Designing a minibinder against a bacterial four-helix bundle

The target is a four-helix bundle protein from Gammaproteobacteria, possibly one domain of a larger chain. The binding site is mostly helical, with nonpolar side chains lying beside positively charged ones.

Target sequence: MKTANSAQATPVAIHDCHQLLAWIIPQLDHFPQARRFTLGEKLEWLLMDVLEFLLEAAYQKGDAKLQMLARANRKLAVARHLWRLGFELKVCSFNAYQHGAELMVDLRKALFSRIVVTGMPEHAGAARRVVEQQTVEPALRQPQQEPAR

Starting binder, 65 residues: MNMDYQALLESPEGRLELADAILKKYGLTQSQLEETLDDVFDAIEKNKDPDVIDEKLDEIFAKYQ

Predicted structure:
């Protein structure tokens, strides 16, 4: 039986999402009751959905993985807007708003990196690129020679 | 690059379009783009003027030119 601690590194996006949830859920418990069970509940479920899609993405490859990451990204975008709305409605203090927004930016940044790396043309079209590369090798310094660089 | 950076960051499709444009403009390898994605994101997130963003990107990628 082998230990693989270095091979079990938690993806940055999952770690960031877990840290955000651990911090924000107690904040939502301080919302006024009317906002807790509307705005607060929606925020909580959106961010739990982000975590779920990130975890599901870890078991996927290629387009399926990109689709899970894209769904996580869209849910986070809605959560960011609702978090700002909560501040505008005076449901949270400026300091709480600023910290939650920073955690959401950190998550958005990790998700941006994951989406770009997963969706790069090399991953999506590697088999087709190999065939085209074999037939158009002399154009290595001409970026427009291949339809997907 | 004459791009609406803020709009591109809003969608996954826009993020991929942005990444492709950067690869082509600066002639980067995928590894070079991957190691700079945090800096690229920060440049766009922290600035609203596309001319300032372009200057920041030029600075980020100067070492690869």
């Amino acid at each position: 039986m082998k230990t693989a601690n270095s091979a079990q590194a938690t993806p940055v996006a999952i770690h960031d999402c877990h840290q955000l949830l651990a911090w924000i859920i107690p904040q939502l418990d301080h919302f006024p009751q009317a906002r807790r069970f509307t705005l607060g509940e929606k925020l909580e479920w959106l961010l739990m959905d982000v975590l779920e899609f990130l975890l599901e993405a870890a078991y996927q490859k290629g387009d399926a993985k990109l689709q899970m990451l894209a769904r996580a990204n869209r849910k986070l975008a809605v959560a960011r807007h609702l978090w700002r709305l909560g501040f505008e409605l005076k449901v949270c203090s400026f300091n709480a708003y600023q910290h939650g927004a920073e955690l959401m930016v950190d998550l958005r940044k990790a998700l941006f990196s994951r989406i770009v790396v997963t969706g790069m043309p090399e991953h999506a079209g590697a088999a087709r690129r190999v065939v085209e590369q074999q037939t158009v090798e002399p154009a290595l310094r001409q970026p427009q020679q291949e339809p997907a660089r | 690059m004459n791009m609406d950076y803020q709009a591109l960051l809003e969608s996954p499709e826009g993020r991929l379009e942005l990444a492709d444009a950067i690869l082509k403009k600066y002639g980067l390898t995928q590894s070079q783009l991957e190691e700079t994605l945090d800096d690229v994101f920060d440049a766009i997130e922290k600035n609203k003027d596309p001319d300032v963003i372009d200057e920041k990107l030029d600075e980020i990628f100067a070492k690869y030119q």

All structures and outcomes here are computed, not measured, so even a convincing effect on binding remains a prediction. Each variant carries one binder mutation and is compared with the working design, the best so far.

What happens with D to Q at position 42, where the binder's third helix forms a salt bridge with target K109? The mutation is predicted to be damaging, and the starting design stays. The variant has no reliable pose. Glutamine is polar but neutral, so the missing charge is the likely cause.

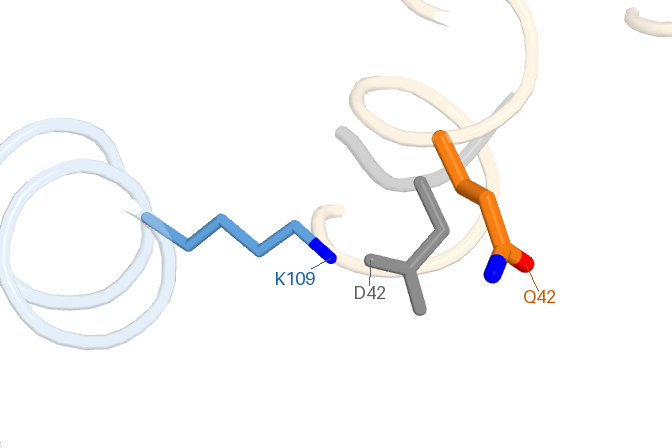
D to Q at position 42 near K109, with the old side chain gray, the new one orange and target residues blue. Here and below, any dashes link polar atoms that lie close in one sampled model; a bond that most other predictions lack is treated as absent in the text.

How does E to K at position 17 fare, at a second-helix site with no steady target contact? It is a predicted gain, and this variant becomes the working design. Lysine makes no steady contact either, and a backbone hydrogen bond from binder L9 to target R108 disappears. The contacts do not explain the gain.

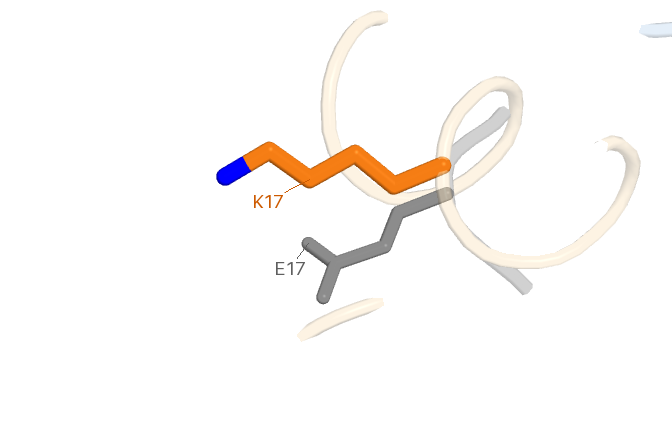
E to K at position 17, with no target residue close enough to draw.

What about L to F at position 9, where the first helix rests against target R108 and F112? The mutation is predicted to be tolerated, without benefit, so leucine stays. Phenylalanine touches the same residues, while binder D38 loses a hydrogen bond to target S113. The larger ring apparently finds nothing more to grip.

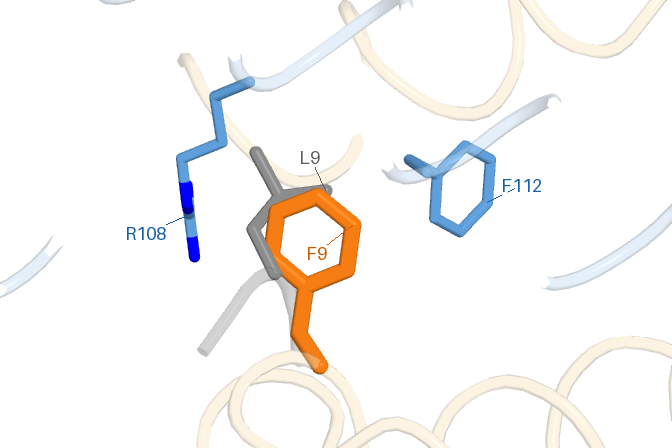
L to F at position 9, beside target R108 and F112.

What follows from E to H at position 10, whose backbone hydrogen-bonds to target N73? The calculation strongly disfavors it. No dependable pose emerges. Histidine could make the same backbone bond, so the lost negative charge near a basic surface may matter more.

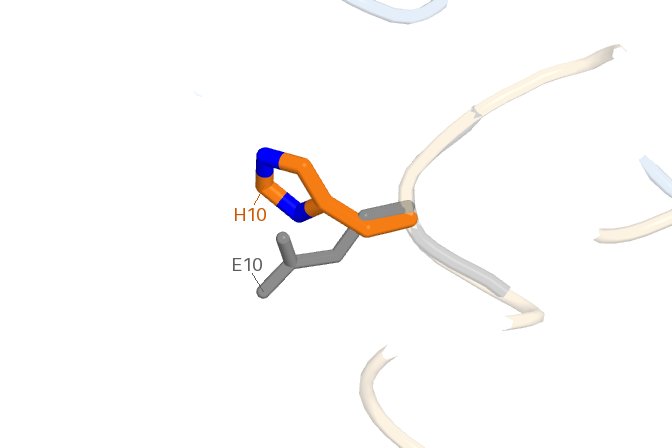
E to H at position 10, overlaid on the earlier pose, with no target residue close enough to draw.

Position 41, in the third helix, lies against target R108, K109 and F112. What does F to D do here? The result is a large predicted loss, with the binder's placement uncertain. Aspartate complements the nearby charges but probably cannot replace a ring covering F112 and the nonpolar stems of arginine and lysine.

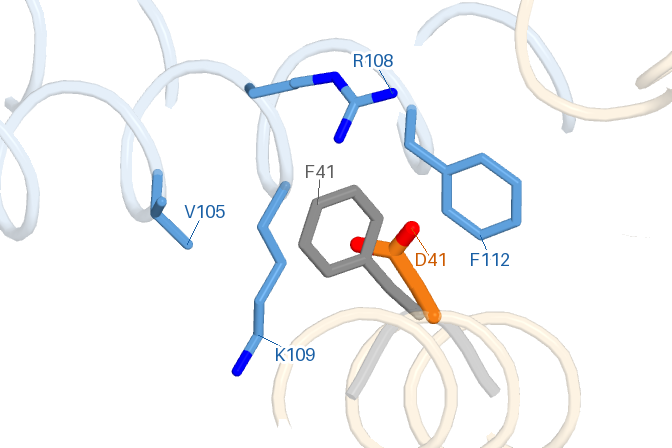
F to D at position 41, overlaid on the earlier pose near target V105, R108, K109 and F112.

How does L to Y at position 16 turn out, where the second helix meets target G119? It is expected to reduce affinity sharply. The variant finds no convincing pose. Glycine lets a helix approach closely, perhaps leaving too little room for tyrosine.

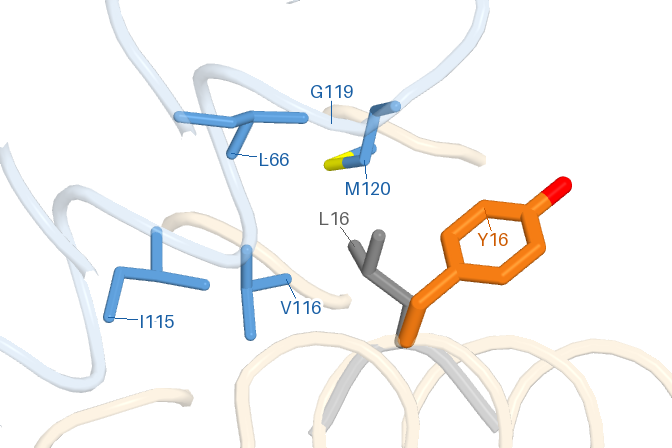
L to Y at position 16, overlaid on the earlier pose near target L66, I115 and G119.

What of E to L at position 10, again the residue whose backbone bonds to target N73? This is predicted to be severely damaging, and the pose is unresolved. Leucine suits helices but, like histidine, lacks a negative charge, suggesting that the acidic side chain matters.

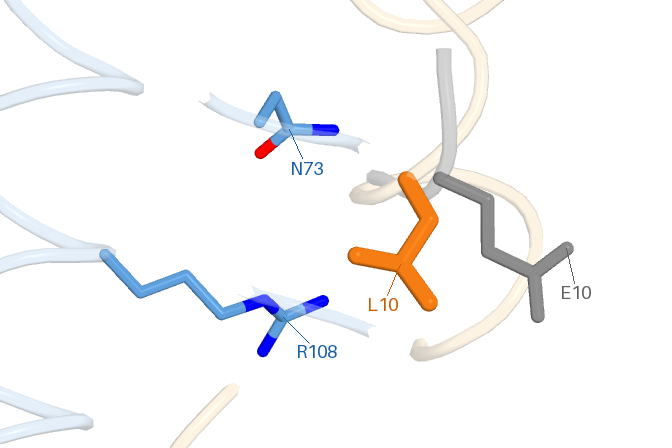
E to L at position 10, overlaid on the earlier pose near target N73 and R108.

Near the start of the second helix, the binder touches target A70 through a proline. What comes of P to T at position 12? The calculation strongly favors it, and it joins K17 in the working design. Threonine touches both A70 and I115, and binder L16 also gains contact with I115. Replacing the rigid proline may let the helix settle better onto this nonpolar patch.

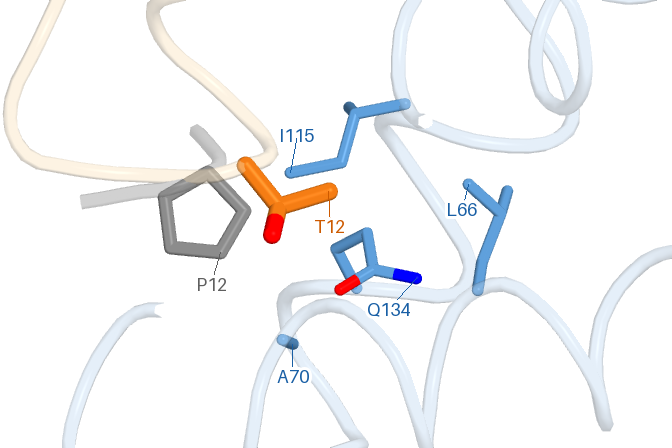
P to T at position 12, near target L66, A70 and I115.

What is the effect of E to D at position 45, where the third helix touches target V105 and forms a salt bridge with R108? A large loss is predicted. Aspartate keeps the salt bridge but no longer reaches V105, so glutamate's extra carbon seems to count.

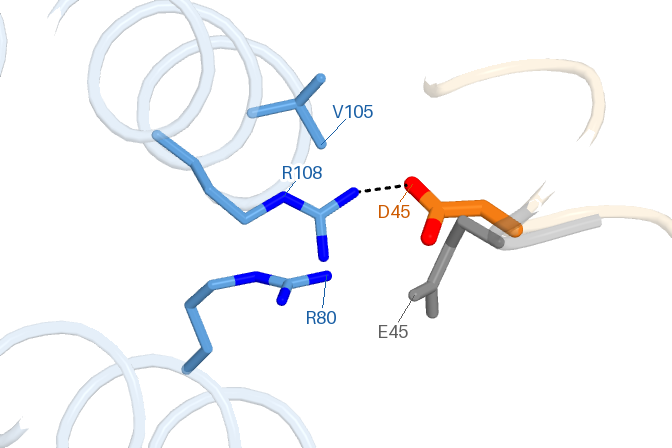
E to D at position 45 near target R80, V105 and R108, with the old binder overlaid on the new pose.

How does F to E at position 41 compare with the ring's packing against target R108, K109 and F112? It is predicted to be highly damaging and gives no trustworthy pose. Both acids fare poorly here, which points to a need for nonpolar surface.

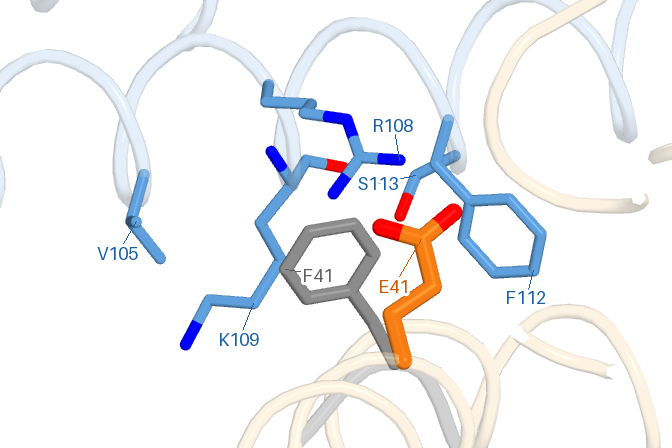
F to E at position 41, overlaid on the earlier pose near target R108, K109 and F112.

Binder V40 only grazes target F112. What happens with V to R at position 40? Affinity is expected to fall steeply, and the binder cannot be placed with confidence. Arginine may disturb the binder's own packing or be repelled by the basic site, though the slight original contact cannot settle this.

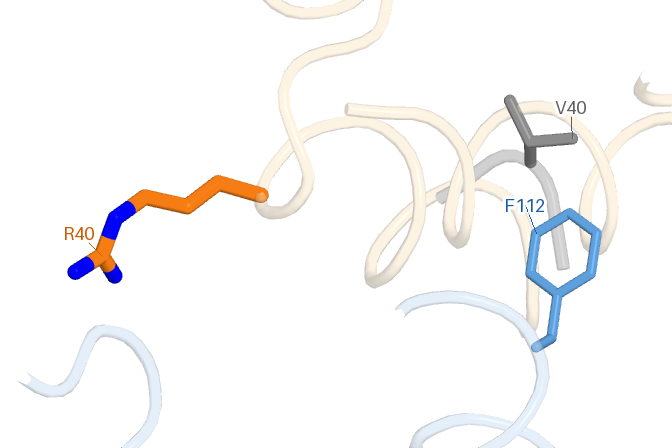
V to R at position 40, overlaid on the earlier pose near target F112.

What about L to F at position 16, which now contacts target I115 and G119? The mutation is strongly disfavored by the calculation. Phenylalanine keeps both contacts and adds target L66, so more contact need not mean a better fit. Together with tyrosine, it suggests that an aromatic ring is too bulky here.

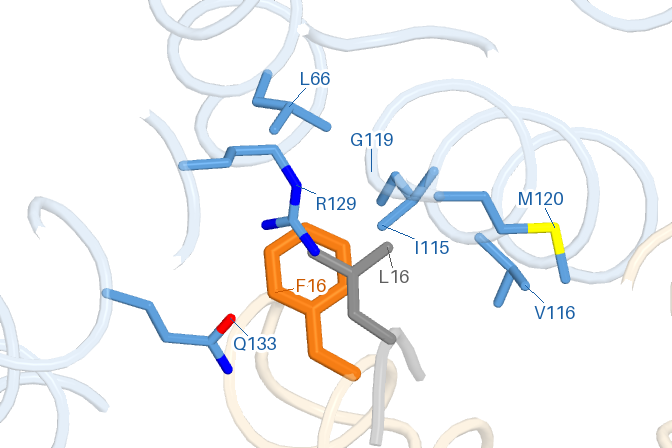
L to F at position 16, near target L66, I115 and G119.

What does D to F at position 42 do, at the salt bridge with target K109? It brings a large predicted loss. The ring lies against target V105 and K109, and binder D38 takes up a salt bridge with K109, but binder E10 loses one with target R108. The new contacts apparently cannot repay the lost charge pairs.

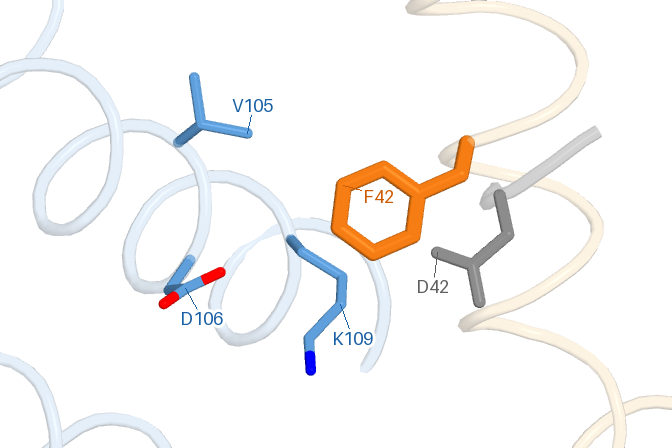
D to F at position 42, near target V105, D106 and K109.

And D to H at position 42, replacing that same partner of target K109? This is predicted to be very damaging. Histidine makes no steady target contact. Glutamine, phenylalanine and histidine all remove the negative charge, the simplest explanation for their shared direction.

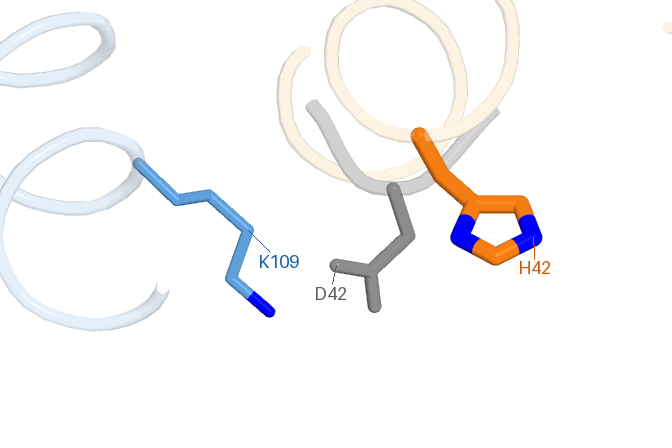
D to H at position 42, near target K109.

In the second helix, binder R15 hydrogen-bonds to target N73, touches F112 and I115, and sits near the like charge of R108. How does R to I at position 15 fare? It is expected to enhance affinity greatly and enters the working design. Isoleucine keeps the F112 and I115 contacts, although both this position and binder E10 lose their hydrogen bonds to N73. Relief of charge repulsion, with nonpolar packing preserved, probably outweighs those bonds.

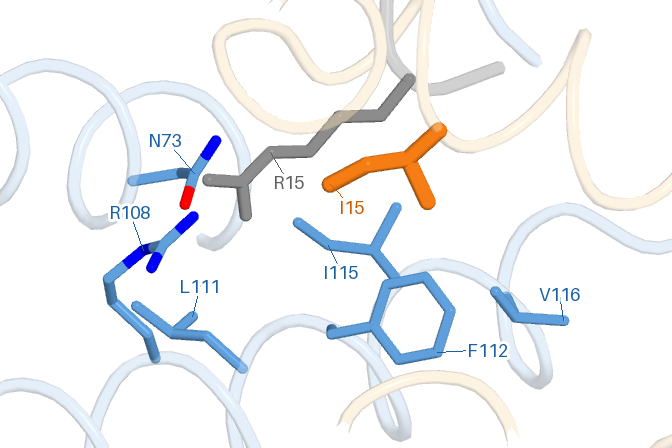
R to I at position 15, near target N73, R108, F112 and I115.

What follows from D to E at position 38, where the third helix leans on target K109? The calculation finds little difference, so aspartate is retained. Glutamate makes the same contact with the same charge, and its length seems to add nothing.

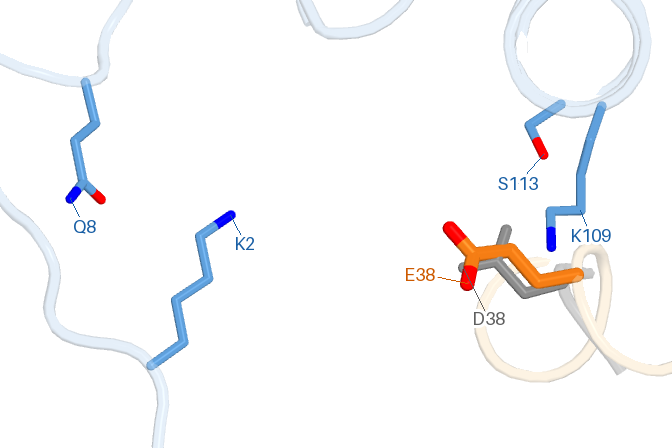
D to E at position 38, near target K109 and S113.

How about E to Q at position 13, a second-helix residue without a steady target partner? It is predicted to be neutral and is not carried forward. Glutamine has no steady partner either, so this charge appears dispensable.

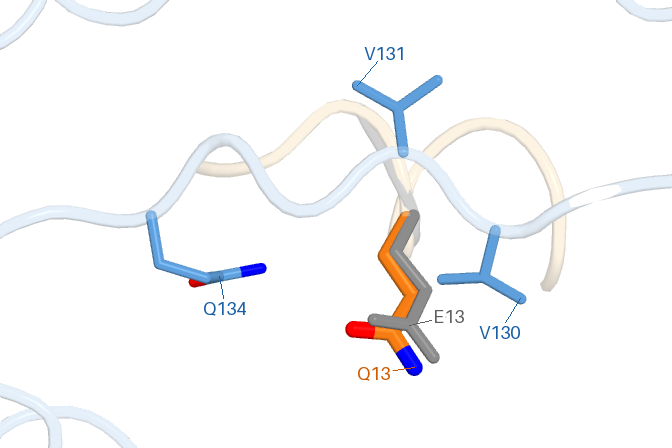
E to Q at position 13 near target V130, V131 and Q134, with the old binder overlaid on the new pose.

What happens with T to S at position 12, which now rests on target L66 and A70? The mutation is predicted to be tolerated, with no clear gain, and threonine stays. Serine touches A70 and I115, while binder L33 loses contact with target M120. Threonine's methyl group seems optional, so its earlier advantage may come from being small, polar and free of proline's ring.

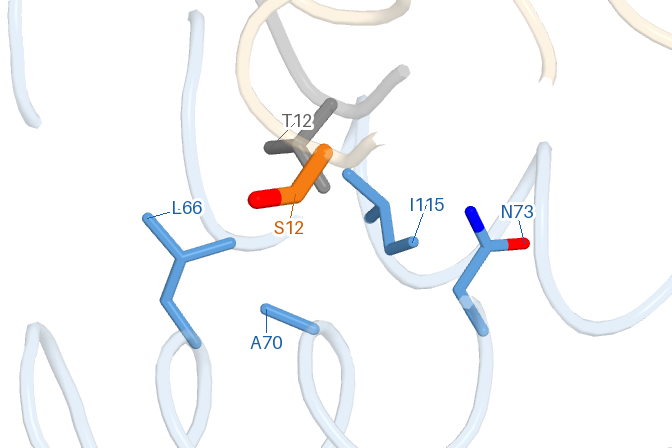
T to S at position 12, near target L66, A70 and I115.

The best design overall combines E to K at position 17, P to T at position 12 and R to I at position 15. It has a confidently modelled interface and a large predicted gain over the start.

Final sequence: MNMDYQALLESTEGILKLADAILKKYGLTQSQLEETLDDVFDAIEKNKDPDVIDEKLDEIFAKYQ

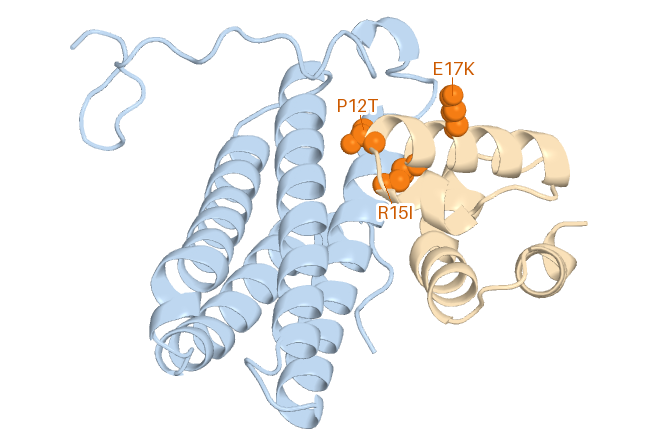
The final complex, with the target pale blue, the binder pale orange and the changed side chains as orange spheres.

Against this target, the predictions favor nonpolar packing around target F112 and I115, bordered by acidic binder residues. That means an aromatic ring at binder position 41, isoleucine at 15, leucine at 16 and a small threonine or serine at 12. Binder A19, L23, Q30, L33, E34 and L37 extend the modelled interface over target V116, V117, M120 and P121, but were not varied.

The predictions also favor aspartate at binder position 42 for target K109, glutamate at 45 to reach V105, and glutamate at 10, which pairs with target R80 in the final model. Lysine at 17 is favored for unclear reasons, while 9, 13 and 38 accept the conservative mutations tried. The calculation argues against removing the charge at 10 or 42, shortening 45, or placing acids at 41, aromatic rings at 16, proline at 12, or arginine at 15 or 40.